Q: What is the target?

A: It is the carrier domain of enniatin synthetase from Fusarium oxysporum.

Q: Here is its sequence: FPISDIEITLCEEATEVFGMKVEISDHFFQLGGHSLLATKLISRIQHRLHVRVTVKDVFDSPVFADLAVIIRQGL

And here is the starting binder, a nanobody: DVQLQASGGGSVQAGGSLRLSCVASQNISRFETIGWYRQVPGSQRERVALIYAGAPNYAGSVEGRFTISRDNAKNSIYLQMNNLKPEDSAVYYCRAVEFDMYWGQGTQVTVSS

The predicted pose of the binder on its target:
Amino acid sequence: FPISDIEITLCEEATEVFGMKVEISDHFFQLGGHSLLATKLISRIQHRLHVRVTVKDVFDSPVFADLAVIIRQGL
Amino acid sequence: DVQLQASGGGSVQAGGSLRLSCVASQNISRFETIGWYRQVPGSQRERVALIYAGAPNYAGSVEGRFTISRDNAKNSIYLQMNNLKPEDSAVYYCRAVEFDMYWGQGTQVTVSS
């Protein structure tokens, strides 16, 4: 997967989880993220991209651009 | 249960100013994230400004023109909007987050050239 496809997917799924437009430069915790939202987000990403992502990955890389890089590495 | 009441919208010519207010039904110091979002028809709500852990964050399109602030004694969140542009026209929503996410009713801002 190109990084741009992963970024688009991540922002689309995060938009659904947060209920507002999420841009790739946004920060998971600044938007009000917590463990339950992280669980919902990774479930959506794993279903759509067939990749393993953990709550730890989200918490360690809370800027969505950085998280997209982690997701790409796991593909 | 938290209620947020937004006000202060209106019509203004380009270059003008408006101050939006949002009053919370509970003490706003309990919310880790408070902020303002805006929406034009057919789009998702987008971030304008937020305060997270005491630090403000602005969308690039409004930085230098808008200022978010809060007054804990009045349970109020403010958005000072200066040098308004027609592209700032939108419904503006205040938001507060603890565990759950709470949204205010929108207030319309219309900027004419």
């Amino acid at each position: 997967f190109p990084i741009s496809d992963i970024e688009i997917t991540l922002c689309e799924e995060a938009t659904e989880v947060f209920g507002m437009k999420v841009e790739i430069s946004d920060h998971f915790f600044q938007l009000g993220g917590h463990s339950l939202l992280a669980t919902k987000l990774i479930s959506r990403i794993q279903h759509r991209l067939h990749v393993r992502v953990t709550v730890k990955d989200v918490f360690d890389s809370p800027v969505f651009a950085d998280l997209a890089v982690i997701i790409r590495q796991g593909l | 249960d938290v209620q947020l009441q937004a006000s202060g919208g209106g019509s203004v010519q380009a270059g003008g100013s408006l101050r939006l207010s949002c009053v919370a039904s509970q003490n706003i110091s309990r919310f880790e994230t408070i902020g303002w979002y805006r929406q034009v028809p057919g789009s998702q709500r987008e971030r304008v400004a937020l305060i997270y852990a005491g630090a403000p964050n602005y969308a690039g399109s409004v930085e230098g023109r808008f200022t978010i602030s809060r007054d804990n004694a009045k349970n109020s969140i403010y958005l000072q909007m200066n040098n308004l542009k027609p592209e700032d026209s939108a419904v503006y929503y205040c938001r507060a987050v603890e565990f759950d996410m709470y949204w205010g009713q929108g207030t319309q801002v219309t900027v004419s050239s």

Where is the site?

A: It spans target helix residues T15, E16, F18, F29, Q30, L31, L36 and L37, and loop residues G19, M20, K21, D26, G32 and H34. Numbering runs sequentially along each chain, without an antibody scheme. All structures and outcomes here are computed, not measured.

Q: Binder Y52, in CDR2, rests against target F29 and Q30. Is the Y52I variant worse at binding than its parent, the starting design?

A: Yes, it is predicted to be far worse, so the parent stays. No reliable pose emerges. Isoleucine probably cannot replace the broad face of the ring.

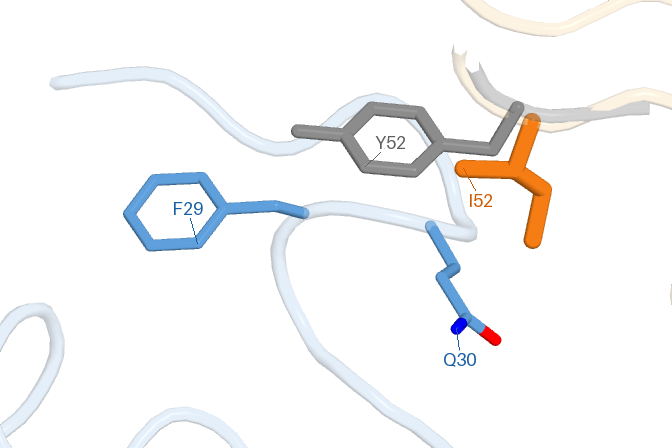
Y52I is laid onto the parent's pose near target F29 and Q30, with the old side chain gray, the new one orange and target residues blue. Throughout, dashed lines are the polar contacts of just the one model drawn; some don't hold up in repeat predictions, and the text doesn't count them.

Q: Binder M101, in CDR3, touches target F18. Would M101H be preferred over the parent?

A: Yes, it is predicted to bind better and becomes the parent. H101 keeps the contact with target F18, reaches G32 and hydrogen-bonds to its backbone. The gain likely comes from a ring that can both pack and donate a hydrogen bond.

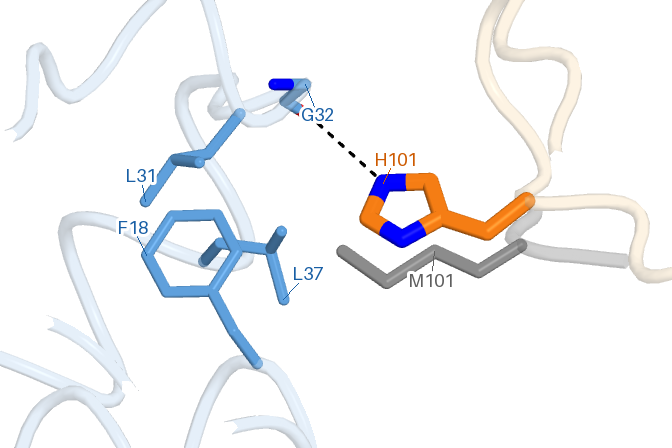
M101H is shown with target F18, L31, G32 and L37.

Q: Binder T33 in CDR1 hydrogen-bonds to the backbone of target Q30, a residue that binder L50 and Y52 in CDR2 also touch. Is binding preserved, improved or reduced following T33S/L50G/Y52H?

A: Greatly reduced, in the prediction, with no dependable pose. Disturbing so much around target Q30 may be responsible, but the substitutions cannot be separated.

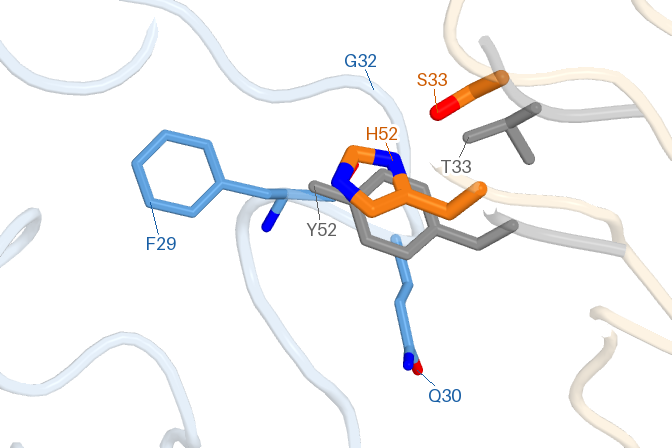
Y52H and T33S are shown with target F29, Q30 and G32.

Q: Compare L50I with the parent, whose leucine lies against target Q30. Which binds more tightly?

A: The parent is expected to. I50 still touches target Q30, and binder E46 no longer sits near the like-charged target E23, so the contacts do not explain the loss.

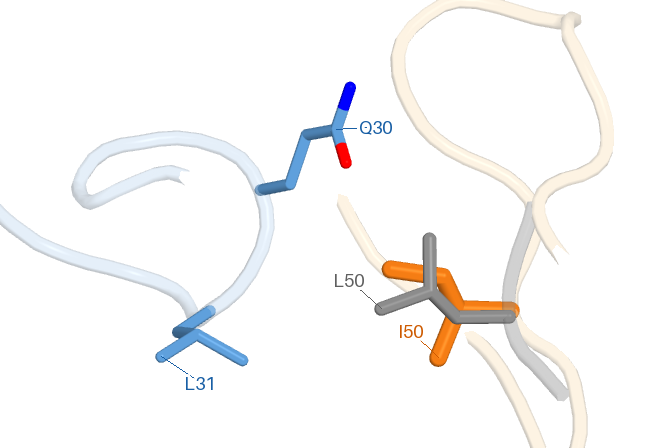
L50I is shown with target Q30 and L31.

Q: Binder F99, in CDR3, packs against target H34 and hydrogen-bonds to it through its own backbone. Is F99Y worse than the parent?

A: No, predicted binding is equivalent, and the parent stays. Y99 makes the same contacts, so its hydroxyl seems to add little.

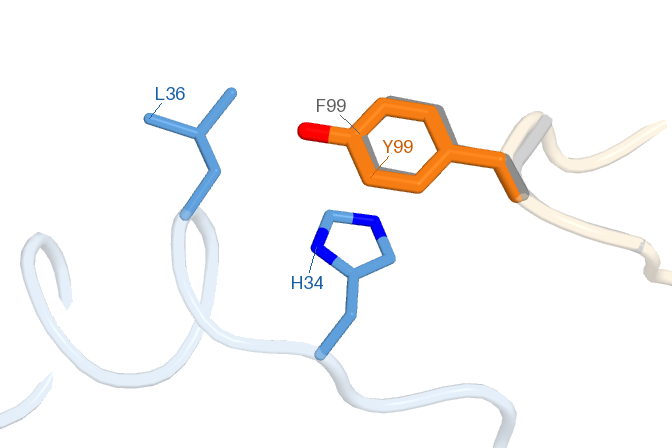
F99Y is shown with target H34 and L36.

Q: In CDR2, binder L50 leans on target Q30, while binder N57 only grazes it. Would L50H/N57S be preferred?

A: Yes, modelled binding is better, and both substitutions carry forward. H50 keeps the packing and adds a hydrogen bond to target Q30, while binder S57 makes no lasting contact. Histidine plausibly suits the polar glutamine better than leucine does, though this variant does not isolate its effect.

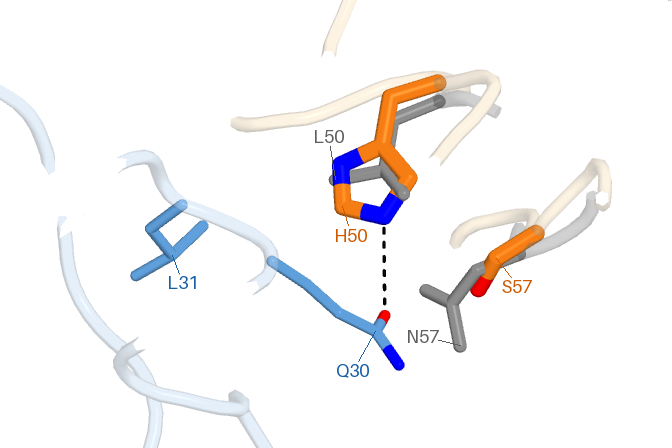
L50H and N57S are shown with target Q30 and L31.

Q: Binder H50 hydrogen-bonds to target Q30, and binder H101 engages target F18 and G32. What happens to binding following H50L/H101M?

A: It is predicted to fall sharply, and the binder cannot be placed with confidence. This variant is the starting design plus N57S, which suggests that the serine cannot sustain the gains without the histidines.

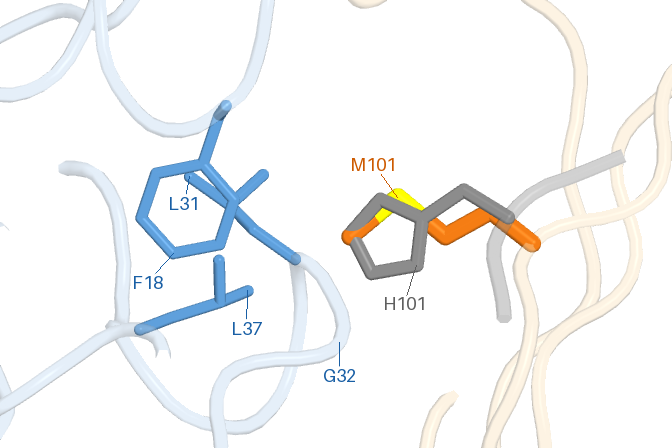
H101M is shown with target F18, L31, G32 and L37.

Q: Binder R95, in CDR3, lies against target M20 and hydrogen-bonds to the backbone of target L31. Y52S/R95H replaces it along with the ring on target F29 and Q30. Does the variant or the parent bind more tightly?

A: The parent, by a wide computed margin. The variant has no trustworthy pose, perhaps because both shorter side chains fail to reach their partners.

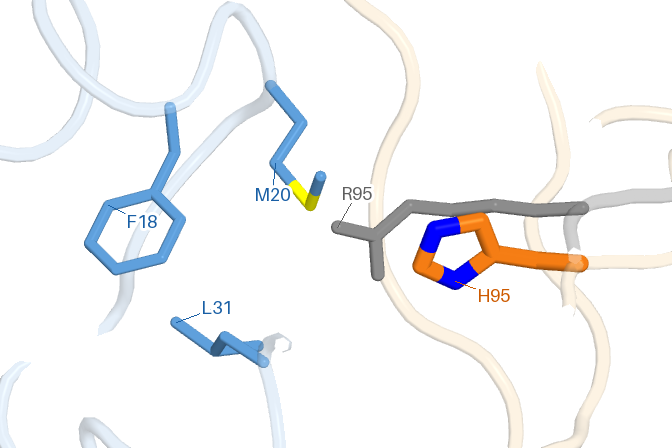
R95H is shown with target F18, M20 and L31.

Q: Y52Q/R95F alters those same contacts with larger replacements. Is it worse than the parent?

A: Yes, far worse in the prediction, again without a clear pose. Glutamine lacks an aromatic face, and phenylalanine's side chain cannot donate arginine's hydrogen bond. Either loss could matter.

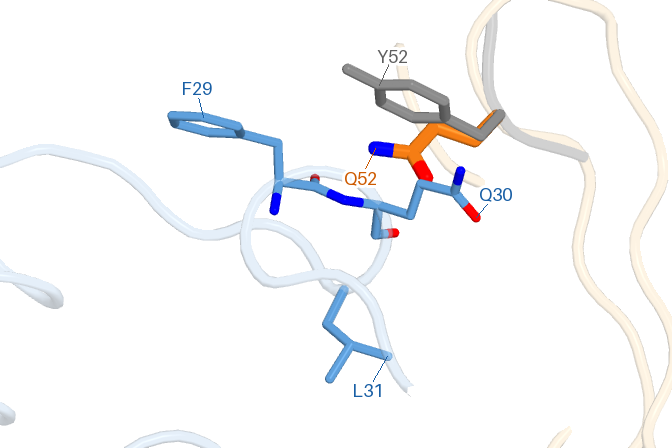
Y52Q is laid onto the parent's pose near target F29, Q30 and L31.

Q: Binder V97, in CDR3, touches target G32, while binder T33 and Y52 meet target Q30. Would T33G/Y52R/V97Q be preferred?

A: No, the parent is predicted to bind far better. The variant finds no convincing placement. Glycine removes a hydroxyl, and the flexible, polar arginine and glutamine may pack poorly here.

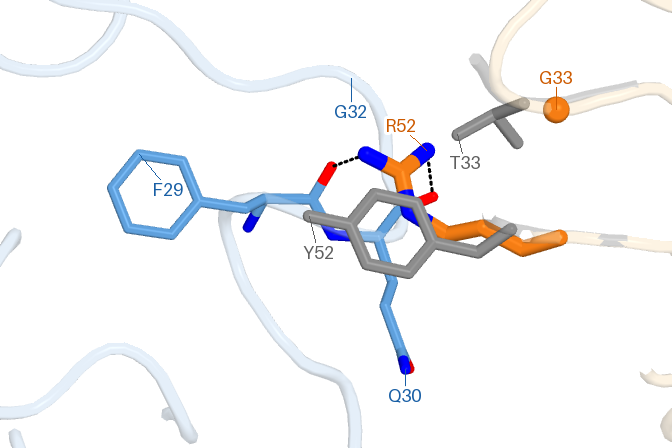
Y52R and T33G are shown with target F29, Q30 and G32.

Q: Y52D exchanges the ring against target F29 and Q30 for aspartate. Is binding preserved, improved or reduced?

A: Computed binding is greatly reduced, and the pose is uncertain. A short, charged side chain is probably a poor neighbour for the hydrophobic target F29.

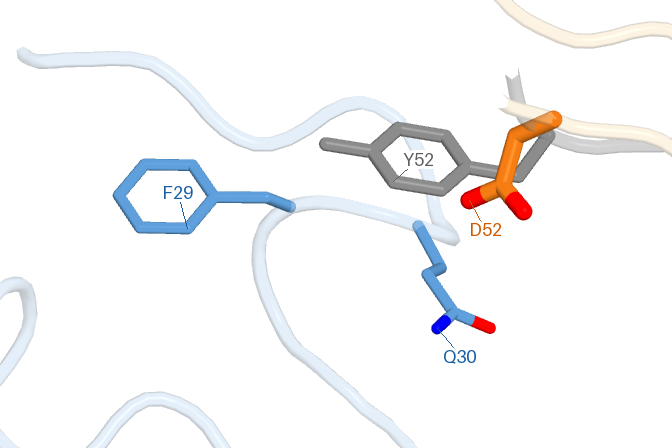
Y52D is laid onto the parent's pose near target F29 and Q30.

Q: In this parent, F99 touches target L36 as well as H34. Y52I/R95Q/F99L changes it together with the residues on target F29, Q30, M20 and L31. Which design binds more tightly?

A: The parent is predicted to, by far. The variant yields no reliable pose. Y52I was already damaging alone, so this says little about the other substitutions.

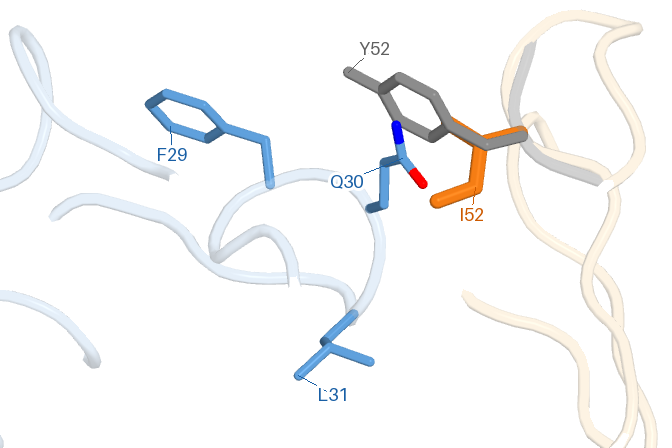
Y52I is laid onto the parent's pose near target F29, Q30 and L31.

Q: With binder F99 now touching both target H34 and L36, is F99Y worse than the parent?

A: No, it again looks equivalent in the model, and the parent is kept. Y99 loses target L36 but retains the packing and backbone hydrogen bond with H34, suggesting that L36 contributes little.

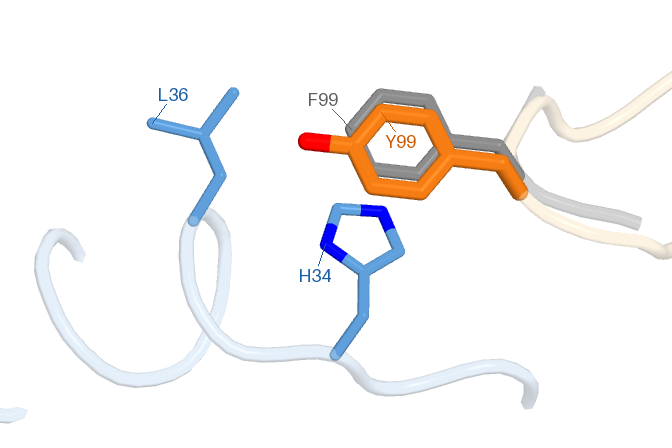
F99Y is shown with target H34 and L36.

Q: Binder R95 meets target M20 and L31, and binder F99 meets target H34 and L36. Would R95S/F99H be preferred?

A: No, the parent's predicted binding is far better. The pose becomes uncertain even with binder Y52 intact. Losing arginine's reach is a plausible cause, but the smaller, more polar ring at 99 may share the blame.

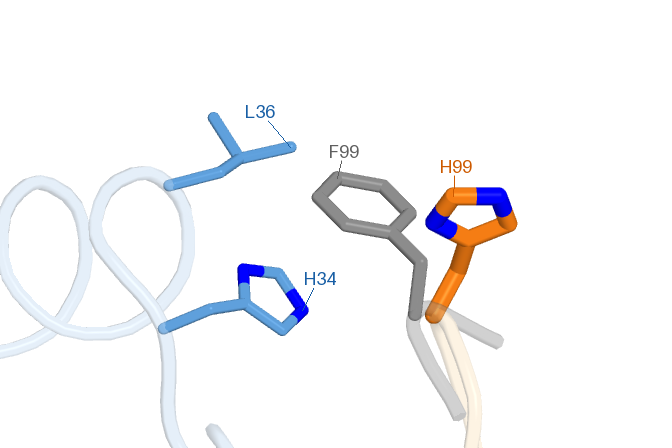
F99H is shown with target H34 and L36.

Q: Binder V97 sits against target G32. Is binding preserved, improved or reduced following V97Y?

A: Sharply reduced, by the prediction, with no settled pose. Valine lies close to the target's backbone, where there is probably no room for tyrosine.

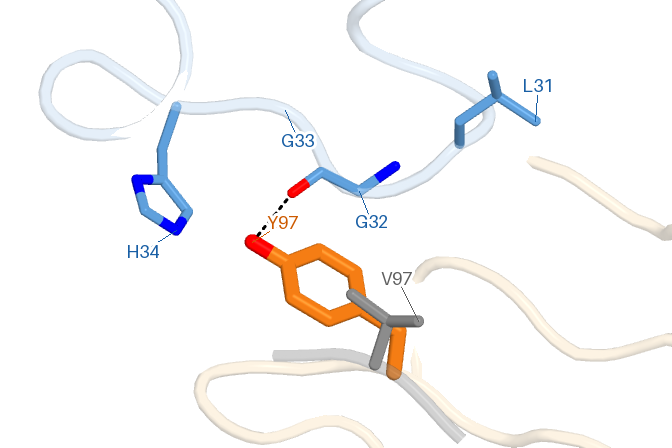
V97Y is shown with target L31, G32, G33 and H34.

Q: Y52T/R95Y/H101M replaces the residues touching target F29 and Q30, M20 and L31, and F18 and G32, respectively. Compared with the parent, which binds more tightly?

A: The parent, by a large predicted margin. The variant cannot be reliably positioned, likely because packing and hydrogen bonds are disturbed across much of the site.

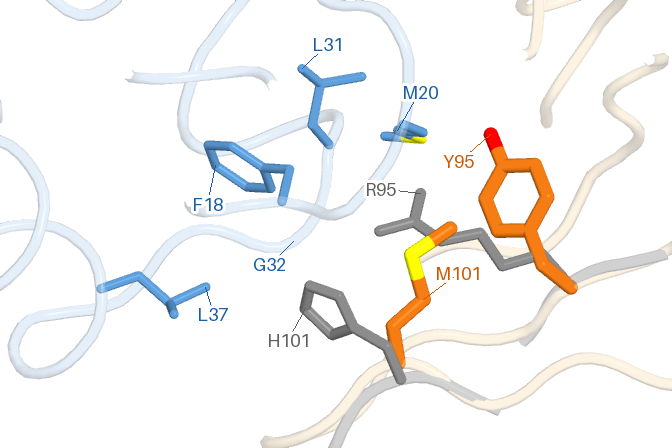
H101M and R95Y are laid onto the parent's pose near target F18, M20, L31, G32 and L37.

Q: Binder T33 and Y52 engage target Q30, and binder F99 engages target H34 and L36. Is T33G/Y52K/F99Y worse than the parent?

A: Yes, it is computed to be far worse and lacks a dependable pose. Since F99Y alone is neutral, suspicion falls on T33G, Y52K or both.

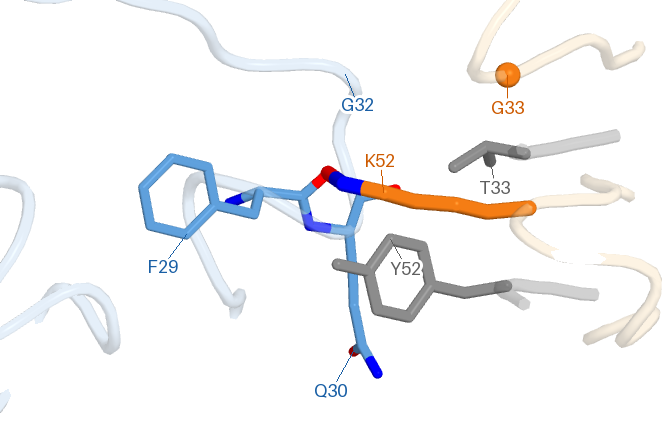
Y52K and T33G are shown with target F29, Q30 and G32.

Q: Binder I34 in CDR1 and E98 in CDR3 make no persistent target contact, while F99 touches target H34 and L36. Would I34L/E98D/F99Y be preferred?

A: Yes, it is predicted to bind better and becomes the parent. Binder L34 and D98 also make no persistent contact, and Y99 keeps only target H34, so the contacts do not explain the gain. With F99Y neutral alone, the other substitutions may act indirectly, perhaps through loop shape.

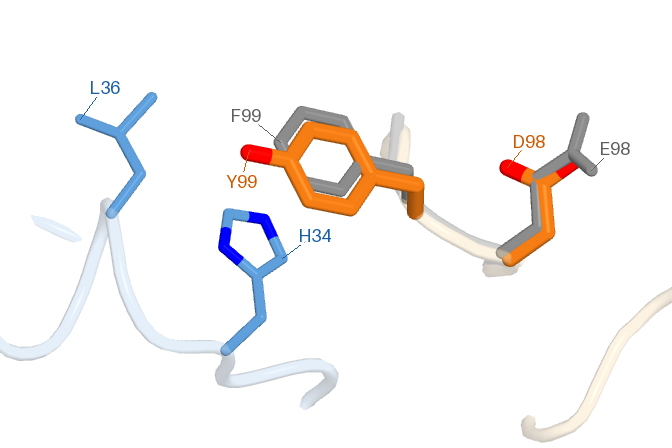
F99Y and E98D are shown with target H34 and L36.

Q: Binder Y52 rests on target F29 and Q30, and binder Y99 on target H34. Compare Y52F/Y99L with the parent: which binds more tightly?

A: The parent does, in the prediction. F52 keeps target Q30 but loses F29, and L99 keeps its backbone hydrogen bond to target H34 but loses the packing. Either loss could account for the decline.

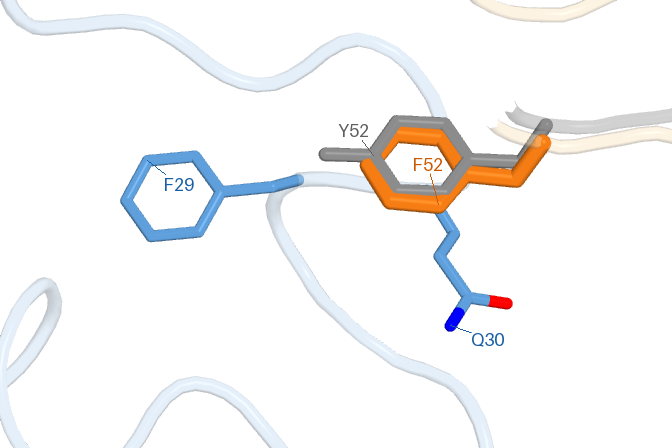
Y52F is shown with target F29 and Q30.

Q: Which design is best overall?

A: The one carrying I34L/L50H/N57S/E98D/F99Y/M101H. It is predicted to bind far better than the start, with moderate confidence in the modelled interface. Its sequence is: DVQLQASGGGSVQAGGSLRLSCVASQNISRFETLGWYRQVPGSQRERVAHIYAGAPSYAGSVEGRFTISRDNAKNSIYLQMNNLKPEDSAVYYCRAVDYDHYWGQGTQVTVSS

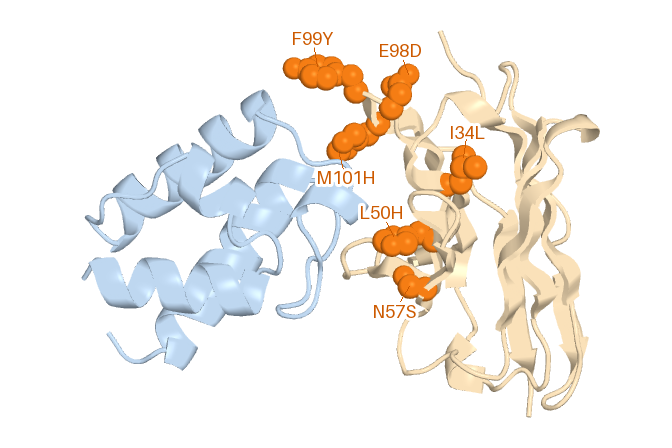
The final complex is shown with the target pale blue, the binder pale orange and the side chains that differ from the start as orange spheres.

Q: What does this target want from a binder?

A: The predictions favor side chains that combine packing with hydrogen bonding along the target stretch from F29 to G32. Binder H101 packs against target F18 and bonds to the G32 backbone, and it is the only gain shown in isolation. Binder H50 bonds to target Q30. Binder T33 and R95 bond to the backbones of target Q30 and L31 and look worth keeping, though neither is ever substituted alone.

They also favor tyrosine at binder position 52, against target F29 and Q30, and either phenylalanine or tyrosine at 99, against target H34. The binder's framework supplies the rest, untested by substitution: Y37 and W103 on target M20, Q44 through E46 around target K21, and R47 in a salt bridge with target D26.

The predictions argue against isoleucine or aspartate at binder position 52, isoleucine at 50, and a ring as bulky as tyrosine at 97. Every variant that gives up Y52 or R95 is expected to bind more weakly than its parent.